Scientist: There is a phenylalanine on this target with an alanine and a cysteine nearby. What are we looking at?

Colleague: A greasy patch amid polar side chains, on a four helix bundle protein from the Patescibacteria group, possibly just one domain of it. Every structure and binding change we discuss is a computer prediction, with no measurement behind it.

Scientist: The target sequence is: MVKNDTEKRVYDLEERTARFAEAIIDFCKTIPENVITRPIITQLVKAGTSQAANYYEACEAETTKDFIHKIGIVLKEIRETKLWLRLIARAHEPCKNRSRELWKEAHELNLIFAKSRKTAKENEAKQQRIHH

The starting minibinder is: ELIVERSDSDDTLGLTLKLKGDDVTLEFRALDKKDEAAKKAMKAMSKTIEKLKEKAKKKIAKADSPADKLKKLENVADIIFVQFQGPELK

This is the structural model for those sequences.
């Protein structure tokens, strides 16, 4: 799609996580509630919004160690989000394609945050080994 | 003058954070000056970079001692460098 200019690059990870949380909310609004989908929707909204909230908290960290810990929490929420996206597609087949699109974004965020955590750990180790 | 630099051999960008007296300066740079994509990304992120500069100044201003200033400078550099690189990861 040569003319698709709505695919803007997100250069601010805080914004990217917030937009993903918004997309999860919008997605969940489209899913009919029943005894099977309701528990999954509840968990999906919780995990999908919590990854953004925890990243916003990580950005306010005072130490590299605290940042690493909070990124670990973000990673857990993203992994849960991926699970719930997979399960909601099973519970309500009509949402399968949109769920897969969201799953792909969650996967990209997972890779980004995994690298972020690794880099922060490596840098923290370098600080501890430097003696003046 | 205190200087902290951060870079990743696999990445396109580096960070230099300097403290001179009470003045904090923060500079992101393309590690390969011929990397036009990296230069374009830095330009597109100019507002984010300014936000990160102000956050760095605030965090370092809270330091209680010269030794604390150096440690805070290193922590701030680590956190900001990772935040900045996220959008550029594959």
């Amino acid at each position: 799609m040569v003319k698709n200019d709505t695919e803007k690059r997100v250069y601010d990870l805080e914004e990217r996580t917030a937009r993903f949380a918004e997309a999860i909310i919008d997605f969940c609004k489209t899913i009919p509630e029943n005894v099977i989908t309701r528990p999954i929707i509840t968990q999906l909204v919780k995990a999908g919004t919590s990854q953004a909230a925890n990243y916003y908290e990580a950005c306010e960290a005072e130490t590299t160690k605290d940042f690493i810990h909070k990124i670990g929490i973000v990673l857990k929420e993203i992994r849960e989000t991926k699970l719930w996206l997979r399960l909601i597609a099973r519970a309500h087949e009509p949402c399968k394609n949109r769920s897969r699109e969201l799953w792909k974004e969650a996967h990209e965020l997972n890779l980004i945050f995994a690298k972020s955590r690794k880099t922060a750990k490596e840098n923290e180790a370098k600080q501890q080994r430097i003696h003046h | 003058e205190l200087i902290v630099e951060r870079s990743d051999s696999d990445d396109t960008l580096g960070l230099t954070l300097k403290l001179k007296g009470d003045d904090v300066t923060l500079e992101f740079r393309a590690l390969d000056k011929k990397d036009e994509a990296a230069k374009k990304a830095m330009k597109a992120m100019s507002k984010t970079i300014e936000k990160l500069k102000e956050k760095a100044k605030k965090k370092i201003a809270k330091a209680d001692s010269p030794a604390d200033k150096l440690k805070k400078l290193e922590n701030v550099a680590d956190i900001i460098f990772v935040q900045f690189q996220g959008p550029e990861l594959k």

How does that binder sit?

Colleague: Its second helix lays Ile79 and Val82 against that phenylalanine, the target's Phe67. Its first helix reaches the target's Tyr11 and offers lysines to Asp12, Glu14, Glu60 and Glu62.

Scientist: The first candidate is D78Y+P87F, both in the second helix. What happens?

Colleague: Predicted binding is about unchanged, so the start remains the working design. Asp78 hydrogen-bonds to the target's Thr64 and Gln127, whereas Tyr78 lies against Phe67, Ala120 and Asn123 and bonds to the Ser116 backbone. Phe87 trades proline's hold on the target's Tyr11, Asp12 and Leu13 for Val10. Gains and losses may cancel.

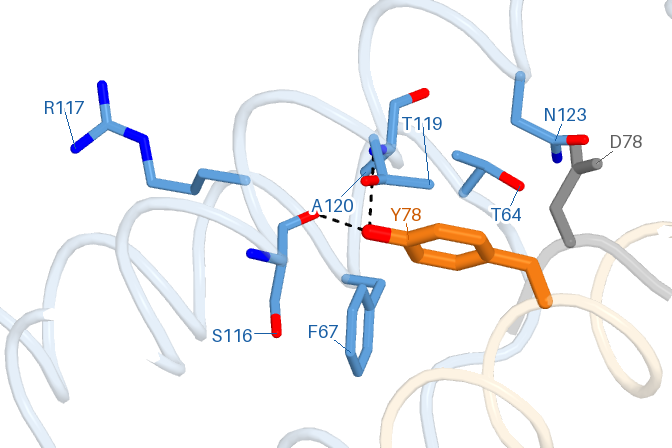
D78Y beside Thr64, Phe67 and Asn123, with the old side chain gray, the new one orange and target residues blue. Only one of the repeated predictions is pictured each time, with dashes for its possible hydrogen bonds; the discussion ignores those that don't recur across predictions.

Scientist: And K55R+P87E, one in each helix?

Colleague: That pair is predicted to boost binding greatly, and becomes the working design. Lys55 forms salt bridges with the target's Glu14 and Glu60, while Arg55 keeps only Glu14. Glu87 touches just Tyr11. Elsewhere, the binder's Asp8 pairs with Lys115 and its Asp78 reaches Phe67. The benefit may be indirect, since the mutated positions themselves gain no partners.

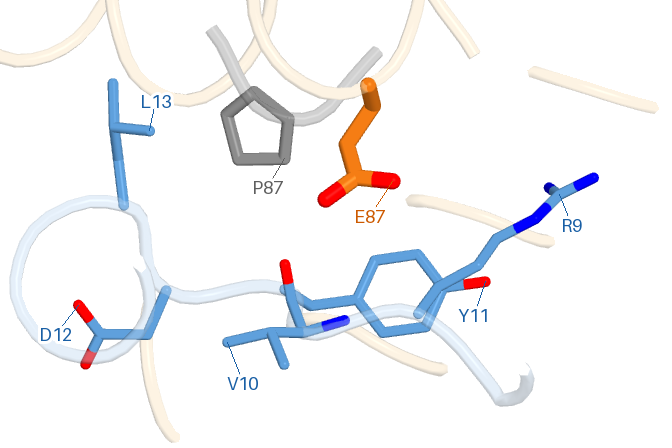
P87E near the target's Tyr11, Asp12 and Leu13.

Scientist: What about S9H+R55M, in a loop and the first helix?

Colleague: It is predicted to diminish binding sharply. Position 9 only grazes the target's Glu122 as histidine, much as it does as serine. Uncharged Met55 cannot replace arginine's salt bridge to Glu14 and finds no lasting partner. That is the likelier cause, though the two mutations aren't separated.

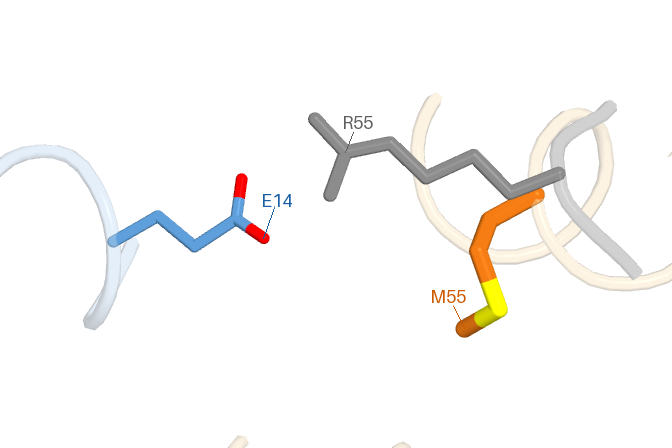
R55M and the target's Glu14.

Scientist: Next is A41H+L89S+K90Q, in the first helix and at the chain's end.

Colleague: The prediction is a boost in binding, so all three are carried forward. Position 41 has no stable contact either way. Leu89 rests on the target's Ile112; in a shifted pose, Gln90 takes that place and Ser89 meets Lys115. Removing Lys90 also takes a positive charge away from the target's Arg16, which plausibly relieves repulsion.

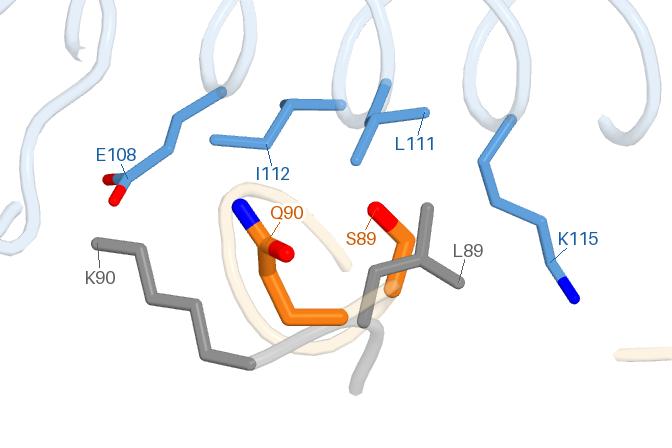
K90Q and L89S near Ile112 and Lys115, with the old binder laid onto the new pose.

Scientist: How does K51R+S89H fare, again spanning both helices?

Colleague: Predicted binding diminishes, and we keep the working design. Arg51 makes the same salt bridges as lysine, to the target's Asp12 and Glu14. His89 adds Leu111 and Ile112 to serine's Lys115 contact. However, the binder's Glu87 leaves Leu13 and Arg16, and its Thr48 loses a bond to the Tyr11 backbone, perhaps outweighing that gain.

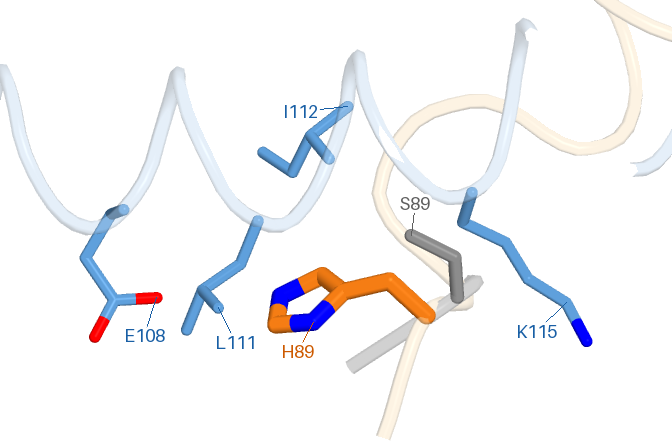
S89H beside the target's Leu111, Ile112 and Lys115.

Scientist: And M45L+V82G, in the first and second helices?

Colleague: Together they are predicted to boost binding, and both stay. Leu45 touches the target's Tyr11 as methionine does. Val82 nestles among Phe67, Ser116, Thr119 and Ala120; glycine gives that up, but its backbone hydrogen-bonds to Ser116. The binder's Gln83 now reaches Phe67, and the backbone of its Ser7 bonds to Asn123. Losing the side chain may let the helix settle closer.

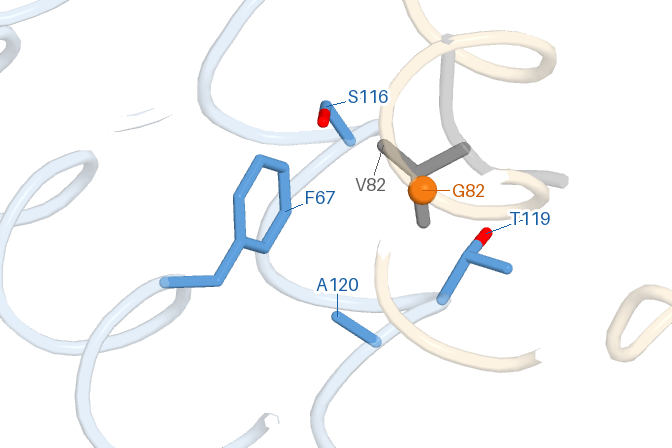
V82G facing the target's Phe67, Ser116, Thr119 and Ala120.

Scientist: What does N75D+Q83I do in the second helix?

Colleague: It boosts predicted binding and gives us a new working design. Asp75 retains asparagine's contact with the target's Thr63 and hydrogen bonds to Thr64, and adds a bond to Gln127. Ile83 covers Cys59 and Phe67 as glutamine does, but a hydrocarbon probably suits that greasy surface better. Either could be responsible.

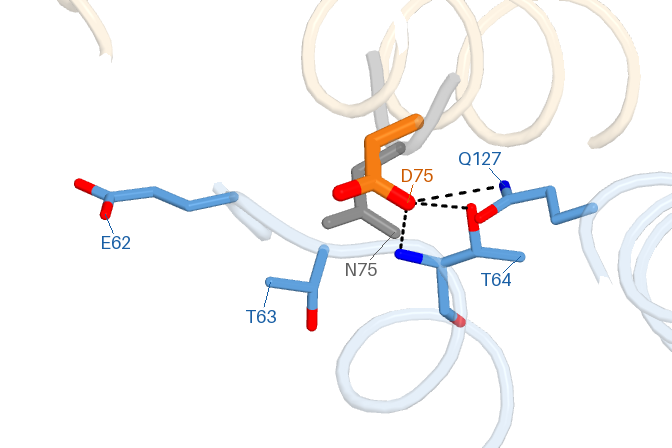
N75D with the target's Thr63, Thr64 and Gln127.

Scientist: Take S9Q+R55F+E74N, spread over a loop and both helices.

Colleague: Binding is predicted to diminish steeply. No reliable placement emerges, so I can't describe new contacts. In the working design, Ser9 skims the target's surface, Glu74 leans on Gln127 and Arg55 pairs with Glu14. Phenylalanine, like methionine earlier, cannot make that salt bridge, which again suggests the charge matters.

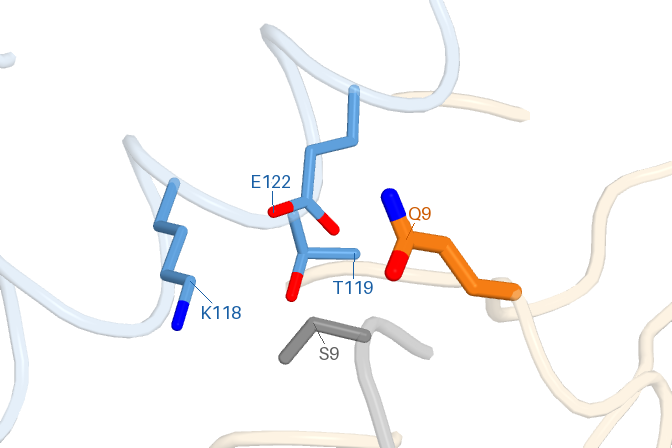
S9Q near Lys118, Thr119 and Glu122, with the variant laid onto the earlier pose.

Scientist: And I83Y+Q85N, close together in the second helix?

Colleague: Those are predicted to diminish binding greatly, leaving the pose uncertain. Ile83 fits against the target's Cys59 and Phe67, where tyrosine may be too bulky. Gln85 lies along Lys115 and Ser116 and hydrogen-bonds to Thr119, which the shorter asparagine might not reach.

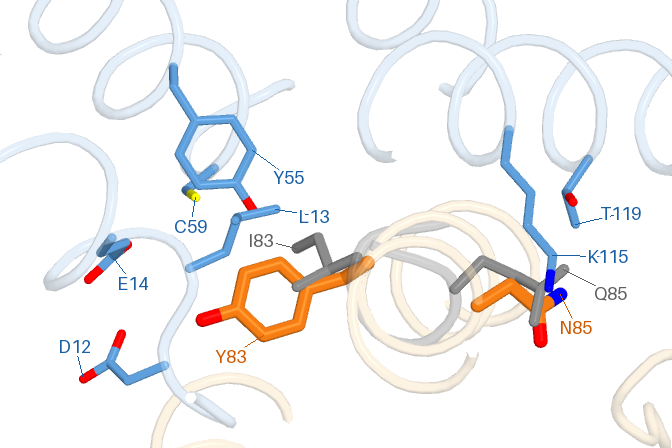
I83Y and Q85N near the target's Cys59, Lys115 and Thr119.

Scientist: What about R6I+E88L, in the first strand and second helix?

Colleague: Predicted binding diminishes heavily, with no trustworthy arrangement of the complex. Arg6 stretches along the target's Asn123 and Lys126, and Glu88 forms a salt bridge with Lys115. Hydrocarbon replacements cannot pair charges and probably suit this polar stretch poorly.

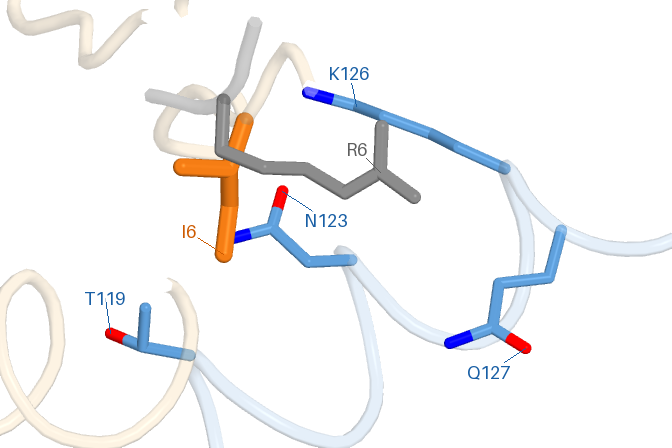
R6I near Asn123 and Lys126, with the variant laid onto the earlier pose.

Scientist: Then L45I+E74W, one per helix?

Colleague: This candidate is predicted to diminish binding by a wide margin. Leu45 has no firm contact by now, and Ile45 merely brushes the target's Asp12. Trp74 loses glutamate's contact with Gln127 and finds no substitute. The binder shifts, its Lys51 moving from Asp12 to Glu60 and its Arg6 leaving Asn123 and Lys126. The large ring may be what unsettles it.

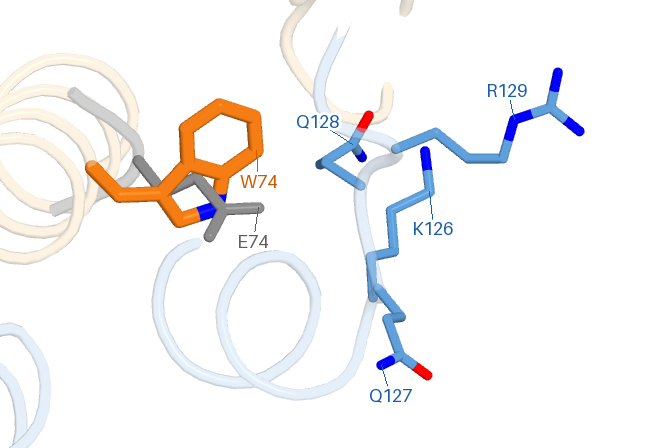
E74W near the target's Gln127 and Gln128.

Scientist: How about D68Q+E87Q, in a loop and the second helix?

Colleague: It is predicted to diminish binding severely. Position 68 holds no partner in either form. Gln87 keeps glutamate's contacts with the target's Asp12 and Leu13, including the bond to Leu13's backbone, and even removes a like charge beside Asp12. The binder's Gln85 does lose its bond to Thr119, but the contacts don't explain so large a drop.

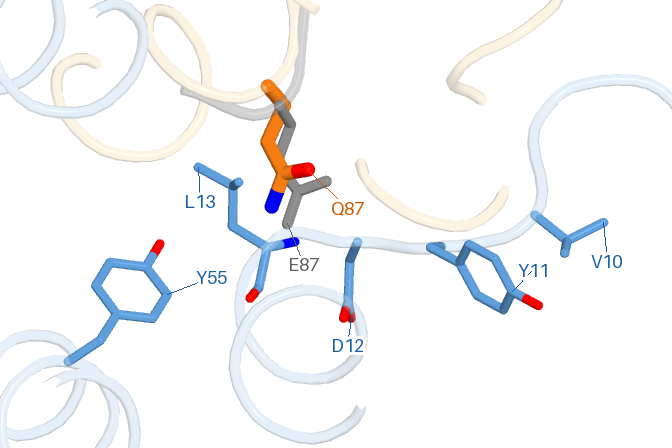
E87Q beside the target's Asp12 and Leu13.

Scientist: And A44G+F81I, in the first and second helices?

Colleague: A boost in binding is predicted, and the working design takes both. Neither alanine nor glycine at 44 engages the target steadily. Phe81 rests on the target's Thr119, while Ile81 touches Asn123 too. The binder's Ser9 gains a hydrogen bond to Thr119 and its Lys51 bridges to Glu14, though Glu88 lets go of Lys115. The smaller side chain at 81 may fit more snugly.

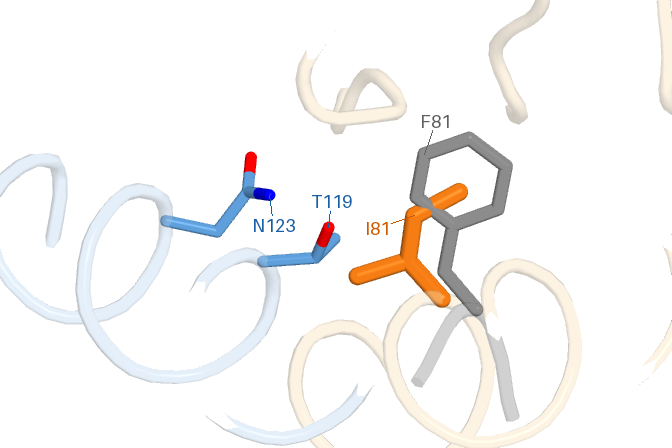
F81I against the target's Thr119 and Asn123.

Scientist: What comes of K59L+E87G+S89H, across both helices?

Colleague: Predicted binding is greatly diminished, and the binder can't be placed dependably. Lys59 hydrogen-bonds to the target's backbone at Cys59 and Ala61, which leucine's side chain cannot do. Glycine removes the Glu87 side chain lying against Asp12 and Leu13. Ser89 only skirts Ile112 and Lys115, but histidine there has already featured in a setback. Any of these could contribute.

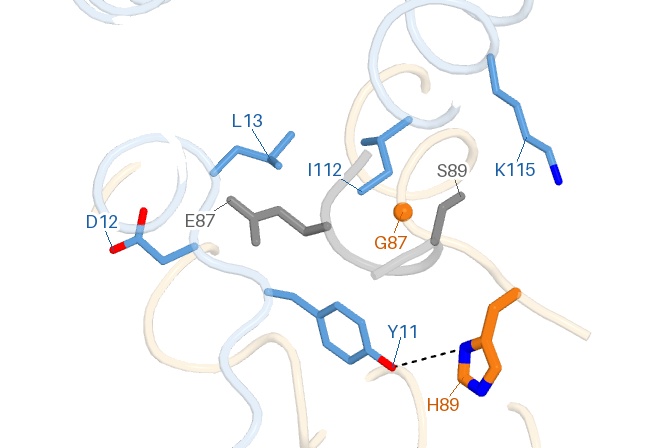
E87G and S89H near the target's Asp12, Leu13, Ile112 and Lys115.

Scientist: And K71Y+E87R in the second helix?

Colleague: The pair is predicted to diminish binding drastically, with no credible pose. Lys71 hydrogen-bonds to the target's Gln127, a link that a stiff tyrosine might miss. Arginine at 87 might seem a better neighbor for Asp12, but it could also be repelled by the target's Arg16.

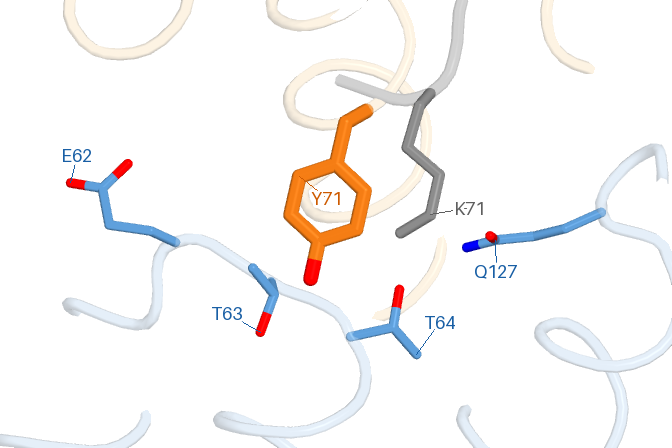
K71Y near Thr63, Thr64 and Gln127, with the variant laid onto the earlier pose.

Scientist: What of the neighbors E74V+D75R, in that same helix?

Colleague: They strongly diminish predicted binding. Glu74 lies against the target's Gln127 and bonds to the Gln128 backbone, whereas valine hardly reaches Gln127. Arg75 still touches Thr63 but loses aspartate's hydrogen bonds to Thr64 and Gln127. This corner seems to want hydrogen-bond acceptors.

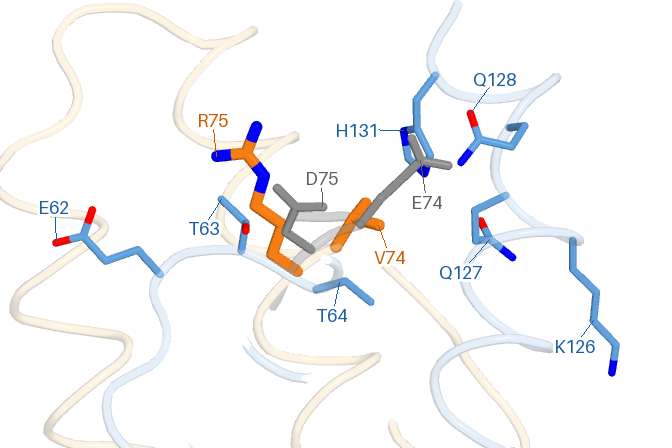
D75R and E74V near the target's Thr63, Thr64, Gln127 and Gln128.

Scientist: And G82N+Q85E, about a helical turn apart?

Colleague: Binding is predicted to diminish greatly, so neither is kept. Asn82 contacts the target's Phe67, Thr119 and Ala120 and bonds to Asn123, but glycine's backbone bond to Ser116 disappears. Glu85 gains a salt bridge to Lys115 at the cost of glutamine's bond to Thr119. The binder's Arg6 and Ser7 also part from Asn123. A side chain at 82 may wedge the surfaces apart.

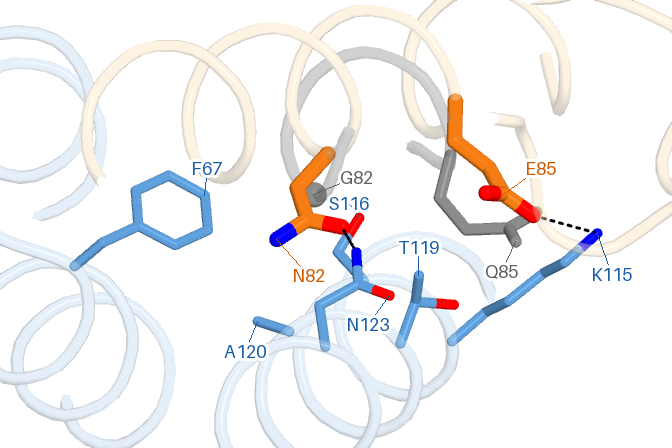
G82N and Q85E among the target's Phe67, Lys115, Ser116, Thr119 and Asn123.

Scientist: Which design is best overall?

Colleague: The one carrying K55R+P87E, A41H+L89S+K90Q, M45L+V82G, N75D+Q83I and A44G+F81I. It has a confidently modelled interface and is predicted to boost binding far beyond the start.

Its sequence is: ELIVERSDSDDTLGLTLKLKGDDVTLEFRALDKKDEAAKKHMKGLSKTIEKLKERAKKKIAKADSPADKLKKLEDVADIIIGIFQGEESQ

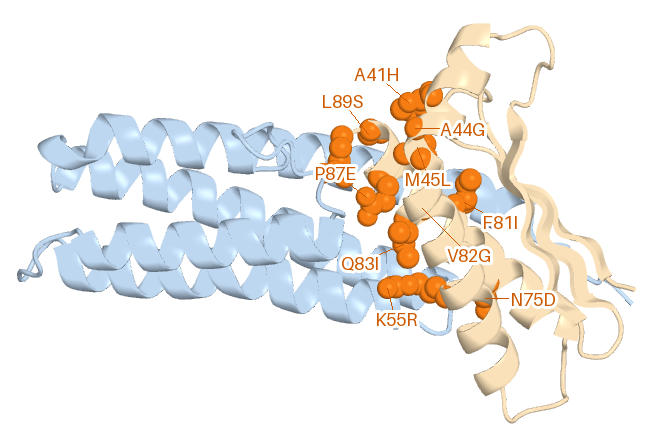
The final complex, with the target pale blue, the binder pale orange and side chains that differ from the start as orange spheres.

Scientist: So what does this target want from a binder?

Colleague: The predictions favor a close-fitting second helix, with Ile79 and Ile83 over the target's Phe67, Ile81 against Thr119 and Asn123, and glycine at 82 facing Ser116. Around that core they favor hydrogen bonds: the binder's Lys71, Glu74, Asp75 and Asp78 toward the Thr64 and Gln127 corner, and its Gln85 toward Thr119. The first helix should offer positive side chains, Lys51 and Arg55 for the target's Asp12 and Glu14, and Lys59 for the backbone at Cys59 and Ala61. The binder's Arg6 and Glu87 look worth keeping, as does a neutral residue at 90 near the target's Arg16.

They disfavor bulk at binder positions 82 and 83, hydrophobic replacements for the charged anchors, and positive charge at 75 or 87. Since every candidate combines mutations, each single-position preference remains an inference.